A phenylalanine on one strand of the large ribosomal subunit protein bL27 lay at the heart of this binding site, with hydrophobic side chains and exposed backbone nearby. The binder was an antibody Fv. Every structure and outcome here came from computational prediction, with nothing measured.

The target sequence was: MAHKKGQGASRNGRDSESKRLGLKVGAGQRVSTGSILVRQRGTKWHPAVNVGRGKDDTLFALVDGIVVMKKTDRTYVSVIPQA

The starting antibody was: VH: DVQLQESGPSLVKPSQTLSLTCSVTGDSLIGKVWSWIRKFPGNRLEYMGYVHSSGGIYYNPSLKSRISITRDTSKNQYYLDLNSVTTEDTATYYCANLGRGYWGQGTLVTVSA VL: DIVLTQSPATLSVTPGNSVSLSCRASQSVLSNLHWYQQKSHESPRLLIKYATTRMSGIPSRFSGSGSGTDFTLSINSVETEDFGMYFCQQLNSLPYTFGGGTKLEIK

Here is the predicted structure of the unmutated complex.
Amino acid sequence: MAHKKGQGASRNGRDSESKRLGLKVGAGQRVSTGSILVRQRGTKWHPAVNVGRGKDDTLFALVDGIVVMKKTDRTYVSVIPQA
Amino acid sequence: DVQLQESGPSLVKPSQTLSLTCSVTGDSLIGKVWSWIRKFPGNRLEYMGYVHSSGGIYYNPSLKSRISITRDTSKNQYYLDLNSVTTEDTATYYCANLGRGYWGQGTLVTVSA
Amino acid sequence: DIVLTQSPATLSVTPGNSVSLSCRASQSVLSNLHWYQQKSHESPRLLIKYATTRMSGIPSRFSGSGSGTDFTLSINSVETEDFGMYFCQQLNSLPYTFGGGTKLEIK
């Protein structure tokens, strides 16, 4: 497989994918249903209350609310609605 | 400005697969949760499941072995397949974005021999 | 599954009077409760999200209150266009569930 530049016009696709990984929100941030909270390869962050997981391990909000992170043996991401 | 529209057959025979399409205009599927809900005769509403643009899914356990929800972000559409239908699956089917309060107009699907 | 019990099943009211519709959850849903109106042959219309937040375009005569297990939708000075079915829906835990509805009808 070609892995350097030169041949493909769209080499930035790989770089864009890499730059997109990681937390997209912070603790205490307000999010909407469906908002992407984490892009990851694997499960560095784990879904908890009101958080769904995509096939690519993306975490997303299931409700509108405030992001809460809790670290125990793992780092869990939750979304808690506020009235 | 945002519109959801269900499409598919209105009559399906028992044991067949019910297949519906939801077409979304005025908003992108990306970064949103897209649901299917059905309303039975007698006004009982049942949440069927969702798909997220990342491929995340949820299926109501009552339907888990028969239901599939998929999406095509390039067409801005998502889909319901419900296998092995019976007359008990006769209902009005809605696509919806519950978080934003968007619902399609609904499509009545009758399951009859 | 979280059961939502709506009462009364039917509520007859003269236009101009005020009413309250009840939704009770079998366990706490915090404030994760929506209220919908559905008229004949129409799709559900979201009135109140997260127990108390009125959606844009919904008349101020509609208000929601409650948290935990007991929720109320209030309609002050009911108008003729308000008649129809009202549903609550919880989104605290999957599967999301709906109440059985309250029919609001002219007395």
């Amino acid at each position: 497989m070609a892995h350097k530049k030169g041949q493909g016009a769209s080499r930035n696709g790989r770089d864009s994918e890499s730059k997109r990984l990681g937390l997209k929100v912070g603790a205490g941030q307000r999010v909407s249903t469906g908002s992407i909270l984490v892009r990851q390869r694997g499960t560095k962050w784990h879904p908890a209350v009101n958080v769904g997981r995509g096939k690519d391990d993306t975490l997303f909000a299931l409700v509108d609310g405030i992001v809460v992170m809790k670290k125990t043996d793992r780092t869990y991401v939750s979304v808690i609605p506020q009235a | 400005d945002v519109q959801l529209q269900e499409s598919g057959p209105s009559l399906v025979k028992p044991s067949q697969t019910l297949s519906l399409t939801c077409s979304v205009t005025g908003d992108s599927l990306i970064g949103k949760v897209w649901s299917w809900i059905r309303k039975f005769p007698g006004n009982r509403l049942e949440y069927m499941g969702y798909v997220h643009s990342s491929g995340g899914i949820y299926y109501n356990p009552s339907l888990k072995s028969r239901i599939s929800i998929t999406r095509d972000t390039s067409k801005n559409q998502y889909y319901l397949d419900l296998n092995s239908v019976t007359t008990e699956d006769t209902a009005t089917y809605y696509c919806a974005n519950l978080g934003r309060g968007y619902w399609g107009q609904g499509t009545l699907v009758t399951v009859s021999a | 599954d979280i059961v939502l019990t709506q009462s009364p099943a039917t509520l007859s009211v003269t236009p101009g009077n005020s009413v309250s519709l009840s939704c009770r959850a079998s366990q706490s849903v915090l404030s994760n409760l929506h209220w919908y109106q559905q008229k004949s042959h129409e799709s559900p219309r979201l009135l109140i999200k997260y127990a108390t937040t009125r959606m844009s375009g919904i008349p101020s005569r509609f208000s929601g209150s409650g948290s935990g297990t007991d929720f109320t939708l209030s309609i002050n000075s009911v108008e003729t266009e308000d008649f129809g079915m009202y549903f609550c829906q919880q989104l605290n835990s999957l599967p999301y569930t709906f109440g059985g509805g309250t029919k609001l009808e002219i007395k």

Numbering runs sequentially along each chain. HC and LC mark the antibody's heavy and light chains, and unlabelled residues belong to the target.

That phenylalanine was F60, and HC V33, HC Y50 and HC H52 all rested against it. The light chain covered V63, D64 and P81. Each round was compared with the parent, the best design up to that point.

The first round paired HC S54→V with LC Y96→F, and the computed result was tighter binding. In CDR-H2, the valine kept the serine's backbone hydrogen bond to K55 and its contact with T58, and also reached F60, a natural partner for a nonpolar side chain. LC position 96 only grazed L62 before and after. Elsewhere, HC R100 lost a hydrogen bond to T33, and LC K49 lost a salt bridge to D64. The added packing may have outweighed those losses, though neither edit was tested alone. This became the parent.

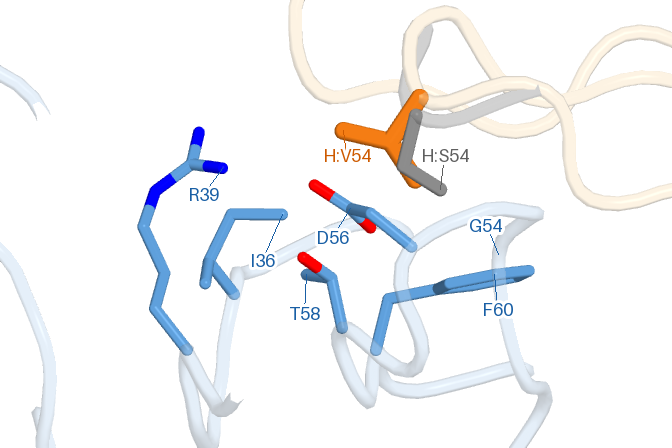
HC S54→V near target T58 and F60, with the old side chain gray, the new one orange and the target's residues blue. In every panel, a dashed line is a polar contact in that particular model; some don't hold up in repeat predictions, and the text doesn't count them.

Next, HC H52→Y with LC K49→A was predicted to be highly unfavorable for binding. The histidine had touched G34 and F60 and hydrogen-bonded to the G34 backbone, while the framework lysine had only brushed D64. The variant could not be placed reliably on the target. Crowding by the longer tyrosine was one possible cause.

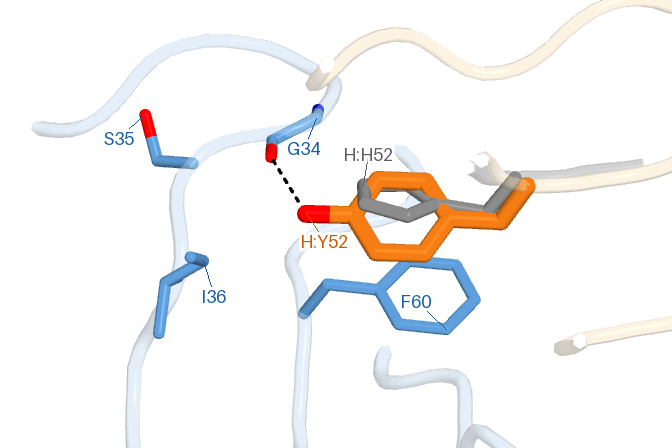
HC H52→Y beside target G34, I36 and F60.

With LC L94→I, predicted affinity went down. This CDR-L3 leucine had made slight contact with L62, and the isoleucine held no consistent contact at all. Branching closer to the backbone may have suited the loop less well, but so faint a contact explained little.

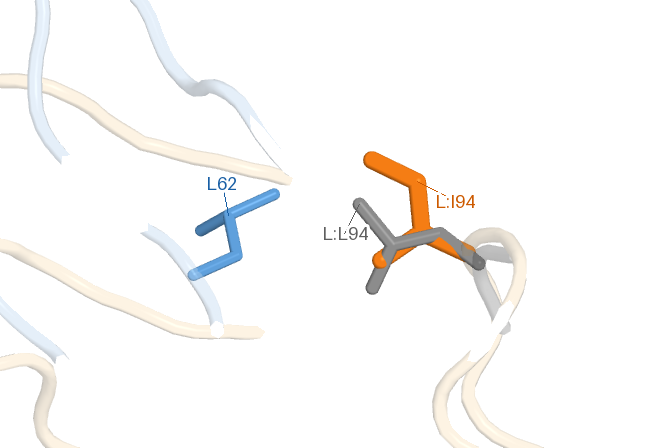
LC L94→I near target L62.

For HC V33→Y with LC N32→M, the computation gave much weaker binding. The CDR-H1 valine had sat against T33 and F60, and the CDR-L1 asparagine against P81. No dependable complex emerged. A tyrosine might have been too large for the valine's space, although either edit could have been responsible.

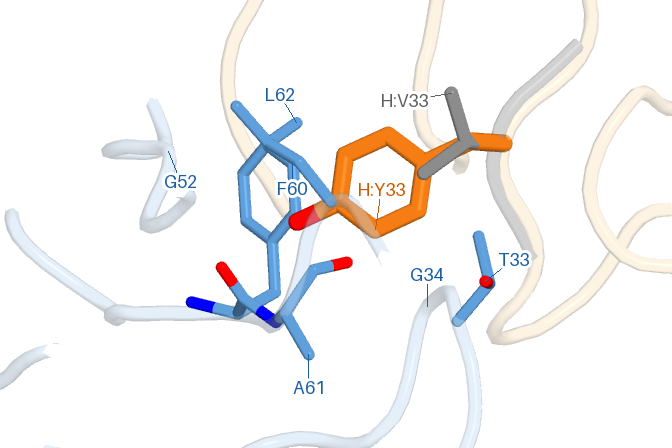
HC V33→Y, laid onto the parent's pose, near target T33, F60 and L62.

HC Y50→K, on its own, was expected to be very damaging to binding. This CDR-H2 tyrosine had lain against F60 and L62, and with lysine the binding mode became uncertain. A flexible, charged chain was probably a poor substitute for a flat ring on that hydrophobic surface.

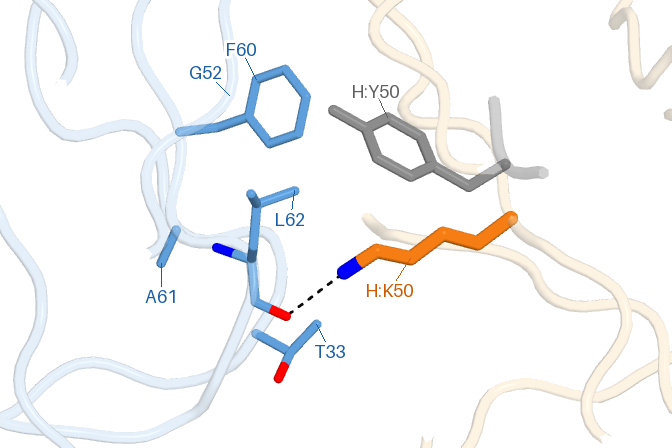
HC Y50→K beside target F60 and L62.

LC N32→Y sent predicted affinity up. Where asparagine had touched only P81, tyrosine packed against V63, I80 and P81 and hydrogen-bonded to the backbones of D64 and I80. Tyrosine offers both a broad ring and a polar tip, which seemed to suit hydrophobic side chains bordered by open backbone. The edit was carried into the new parent.

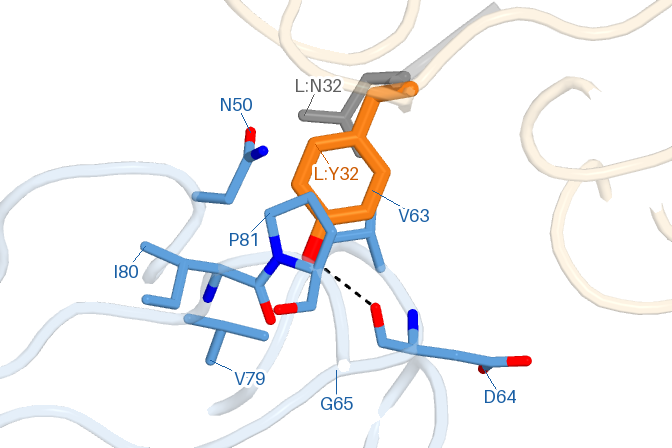
LC N32→Y among target V63, D64, I80 and P81.

The computed effect of HC Y50→E was far weaker binding. The antibody shifted to a different pose, in which the glutamate hydrogen-bonded to Q82 and no longer covered F60 and L62. Both charges had now fared badly here, suggesting that what mattered was the lost hydrophobic ring.

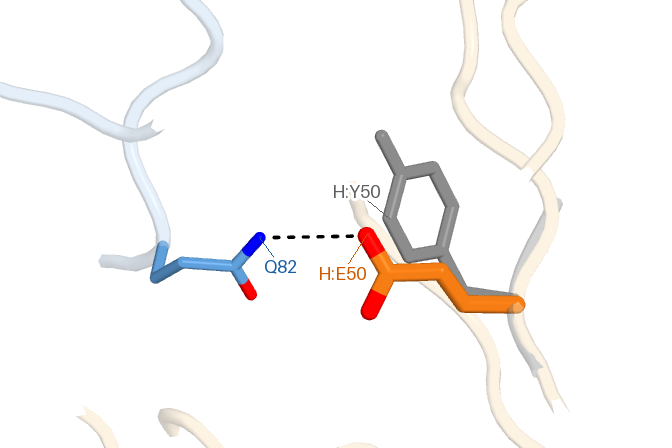
HC Y50→E near target Q82, with the parent laid onto the new pose.

HC H52→F was predicted to be roughly neutral for binding. Phenylalanine gave up the hydrogen bond to G34, kept the packing on G34 and F60, and added I36, while HC V54 slipped off F60. The gains and losses appeared to cancel, and the parent stayed as it was.

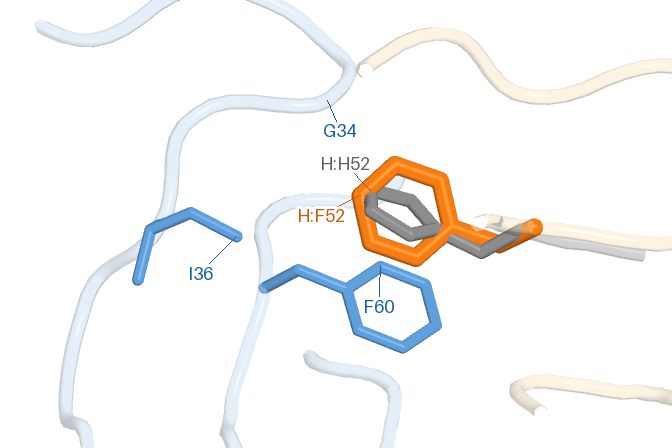
HC H52→F against target G34, I36 and F60.

When HC G56→R, LC L30→K and LC Y50→K came together, predicted affinity fell steeply. The glycine had skimmed R53, G54, K55 and F60, and the leucine had touched P81. The CDR-L2 tyrosine had packed on D64 and hydrogen-bonded to its backbone. The variant found no convincing placement. Three added positive charges on a binder facing a basic protein may have hurt, as may the lost packing.

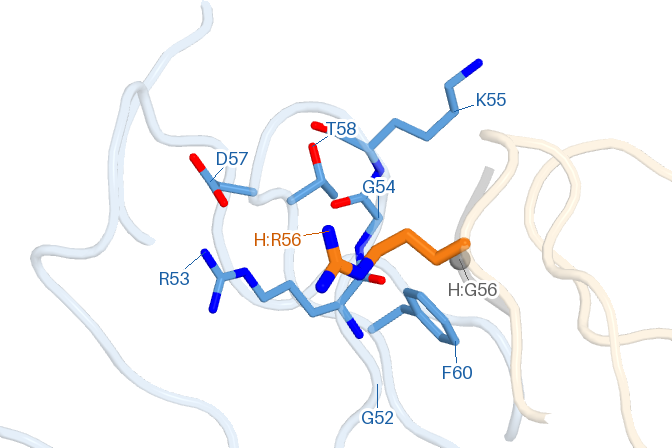
HC G56→R, laid onto the parent's pose, near target R53, G54, K55 and F60.

The combination of HC V33→I, HC V54→S and HC G55→D left computed binding about the same. Isoleucine added G34 and L62 to the valine's contacts with T33 and F60. Serine kept the backbone bond to K55 but lost F60. Aspartate packed against K55, which glycine had scarcely reached, yet formed no salt bridge. These changes may have offset each other, and none was kept.

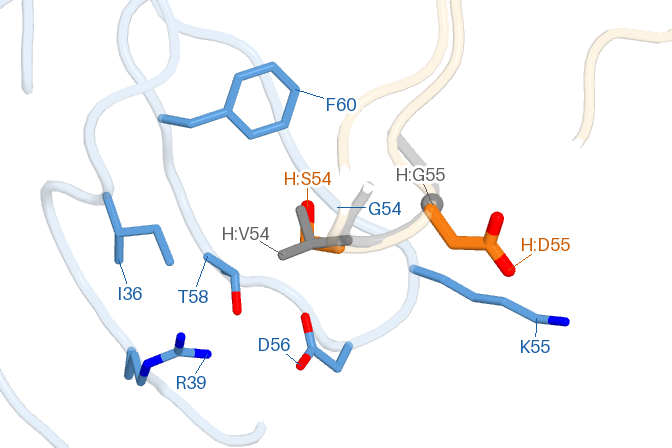
HC V54→S and HC G55→D near target K55, T58 and F60.

HC H52→F then returned alongside LC L30→M and LC N92→Y, and the set was predicted to favor binding. Phenylalanine again traded the G34 hydrogen bond for contact with I36. Methionine extended the leucine's reach from P81 to I80. In CDR-L3, tyrosine settled against V49, where asparagine had only brushed V49 and N50. Meanwhile, HC V33 lost its packing on T33 and F60. Since the heavy-chain edit had been neutral alone, the wider light-chain packing was the likelier source of the gain, though its two edits could not be separated. All three entered the parent.

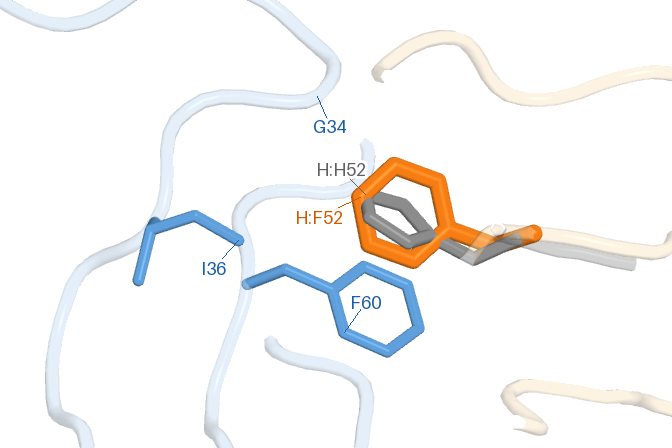
HC H52→F beside target G34, I36 and F60.

With HC G55→R, LC S31→N and LC L91→G, modelled affinity dropped sharply, and the complex was no longer well defined. The glycine had lain near G54 and K55, and the serine against P81. The leucine had packed on V63 and made a backbone hydrogen bond to N50. Arginine next to K55 might have been repelled, and removing the leucine side chain might have left a gap and loosened the loop.

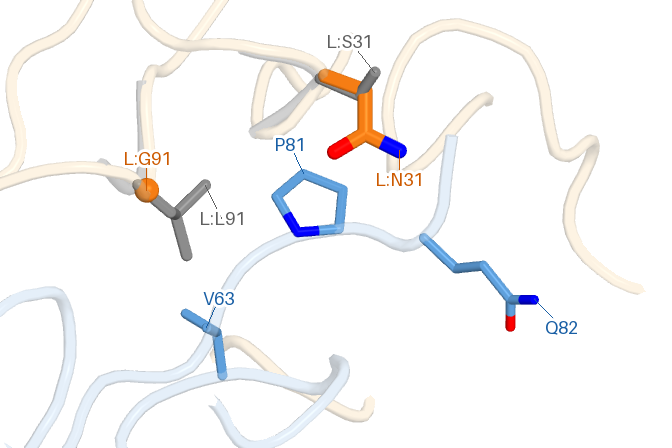
LC L91→G and LC S31→N, laid onto the parent's pose, near target V63 and P81.

Much weaker binding was computed for HC V54→I, HC G55→N and HC G56→Y. The valine had held K55 through its backbone and touched T58, with both glycines lightly contacting the stretch around G54. No trustworthy pose remained. Enlarging three consecutive residues may have crowded or reshaped the CDR-H2 turn, since glycine allows backbone angles that other residues resist.

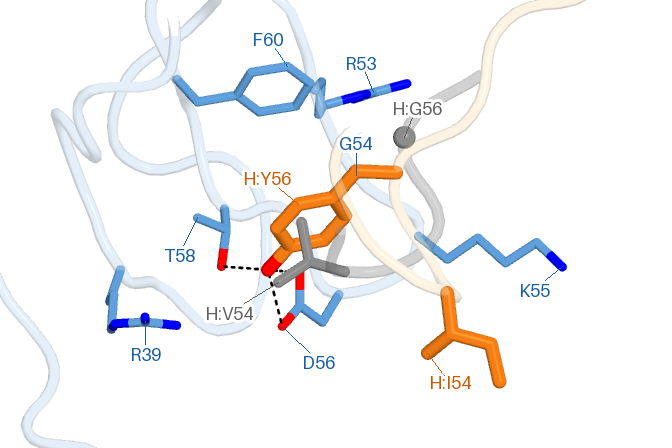
HC G56→Y and HC V54→I near target R53, G54, K55 and F60.

HC Y50→N, HC F52→W and HC G99→H were together predicted to be strongly unfavorable. The two rings had covered F60, L62, G34 and I36, while the CDR-H3 glycine had just reached T33. The variant's position on the target was unresolved. Losing HC Y50 fitted the earlier results, though the extra bulk at the other two positions could also have contributed.

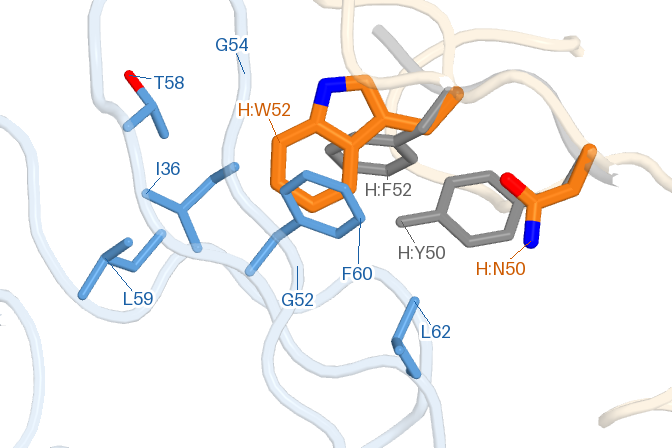
HC F52→W and HC Y50→N, laid onto the parent's pose, near target I36, F60 and L62.

For HC Y50→A, HC F52→N and LC Y32→S, expected affinity went far down, again without a reliable complex. Two of these rings had shared F60, and the third had spanned V63, I80 and P81 while bonding to the D64 backbone. Small replacements presumably left both patches poorly covered.

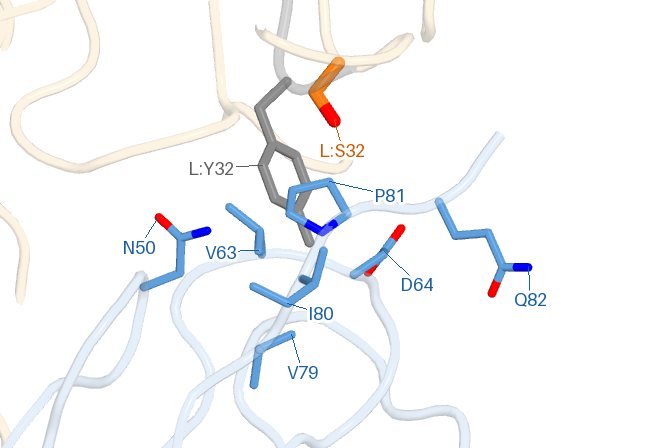
LC Y32→S near target V63, D64, I80 and P81.

The best design overall came from round eleven and carried HC H52→F, HC S54→V, LC L30→M, LC N32→Y, LC N92→Y and LC Y96→F. It had a confidently modelled interface and was predicted to bind far better than the start.

Its sequence was: VH: DVQLQESGPSLVKPSQTLSLTCSVTGDSLIGKVWSWIRKFPGNRLEYMGYVFSVGGIYYNPSLKSRISITRDTSKNQYYLDLNSVTTEDTATYYCANLGRGYWGQGTLVTVSA VL: DIVLTQSPATLSVTPGNSVSLSCRASQSVMSYLHWYQQKSHESPRLLIKYATTRMSGIPSRFSGSGSGTDFTLSINSVETEDFGMYFCQQLYSLPFTFGGGTKLEIK

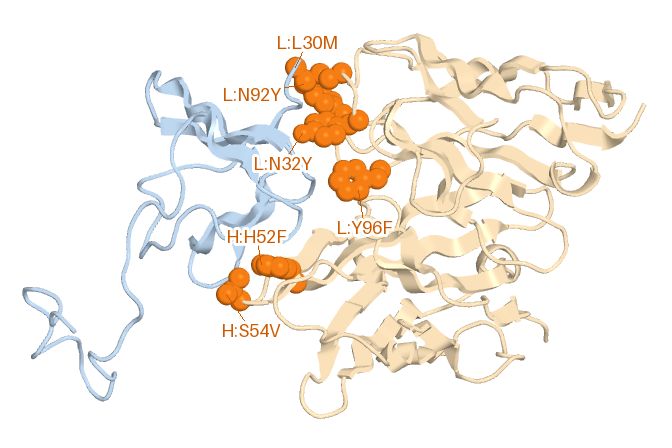
The final complex, with the target pale blue, the binder pale orange and the side chains that differ from the start as orange spheres.

So what did this target want? The predictions favored aromatic cover over two hydrophobic patches. On F60 and its neighbors, that meant tyrosine at HC 50 and phenylalanine or histidine at HC 52, with a small residue such as valine at HC 54 pairing its backbone with K55. On V63, I80 and P81, it meant tyrosine at LC 32, the one gain traced to a single edit. LC Y50 joined it in bonding to the D64 backbone, and LC M30, LC L91 and LC Y92 supplied further packing out to V49.

The predictions argued against either charge at HC 50 and against isoleucine at LC 94. With less certainty, because those edits came in groups, they also disfavored added positive charge, bulky replacements for the CDR-H2 glycines or HC V33, and shrinking the side chains that covered the two patches.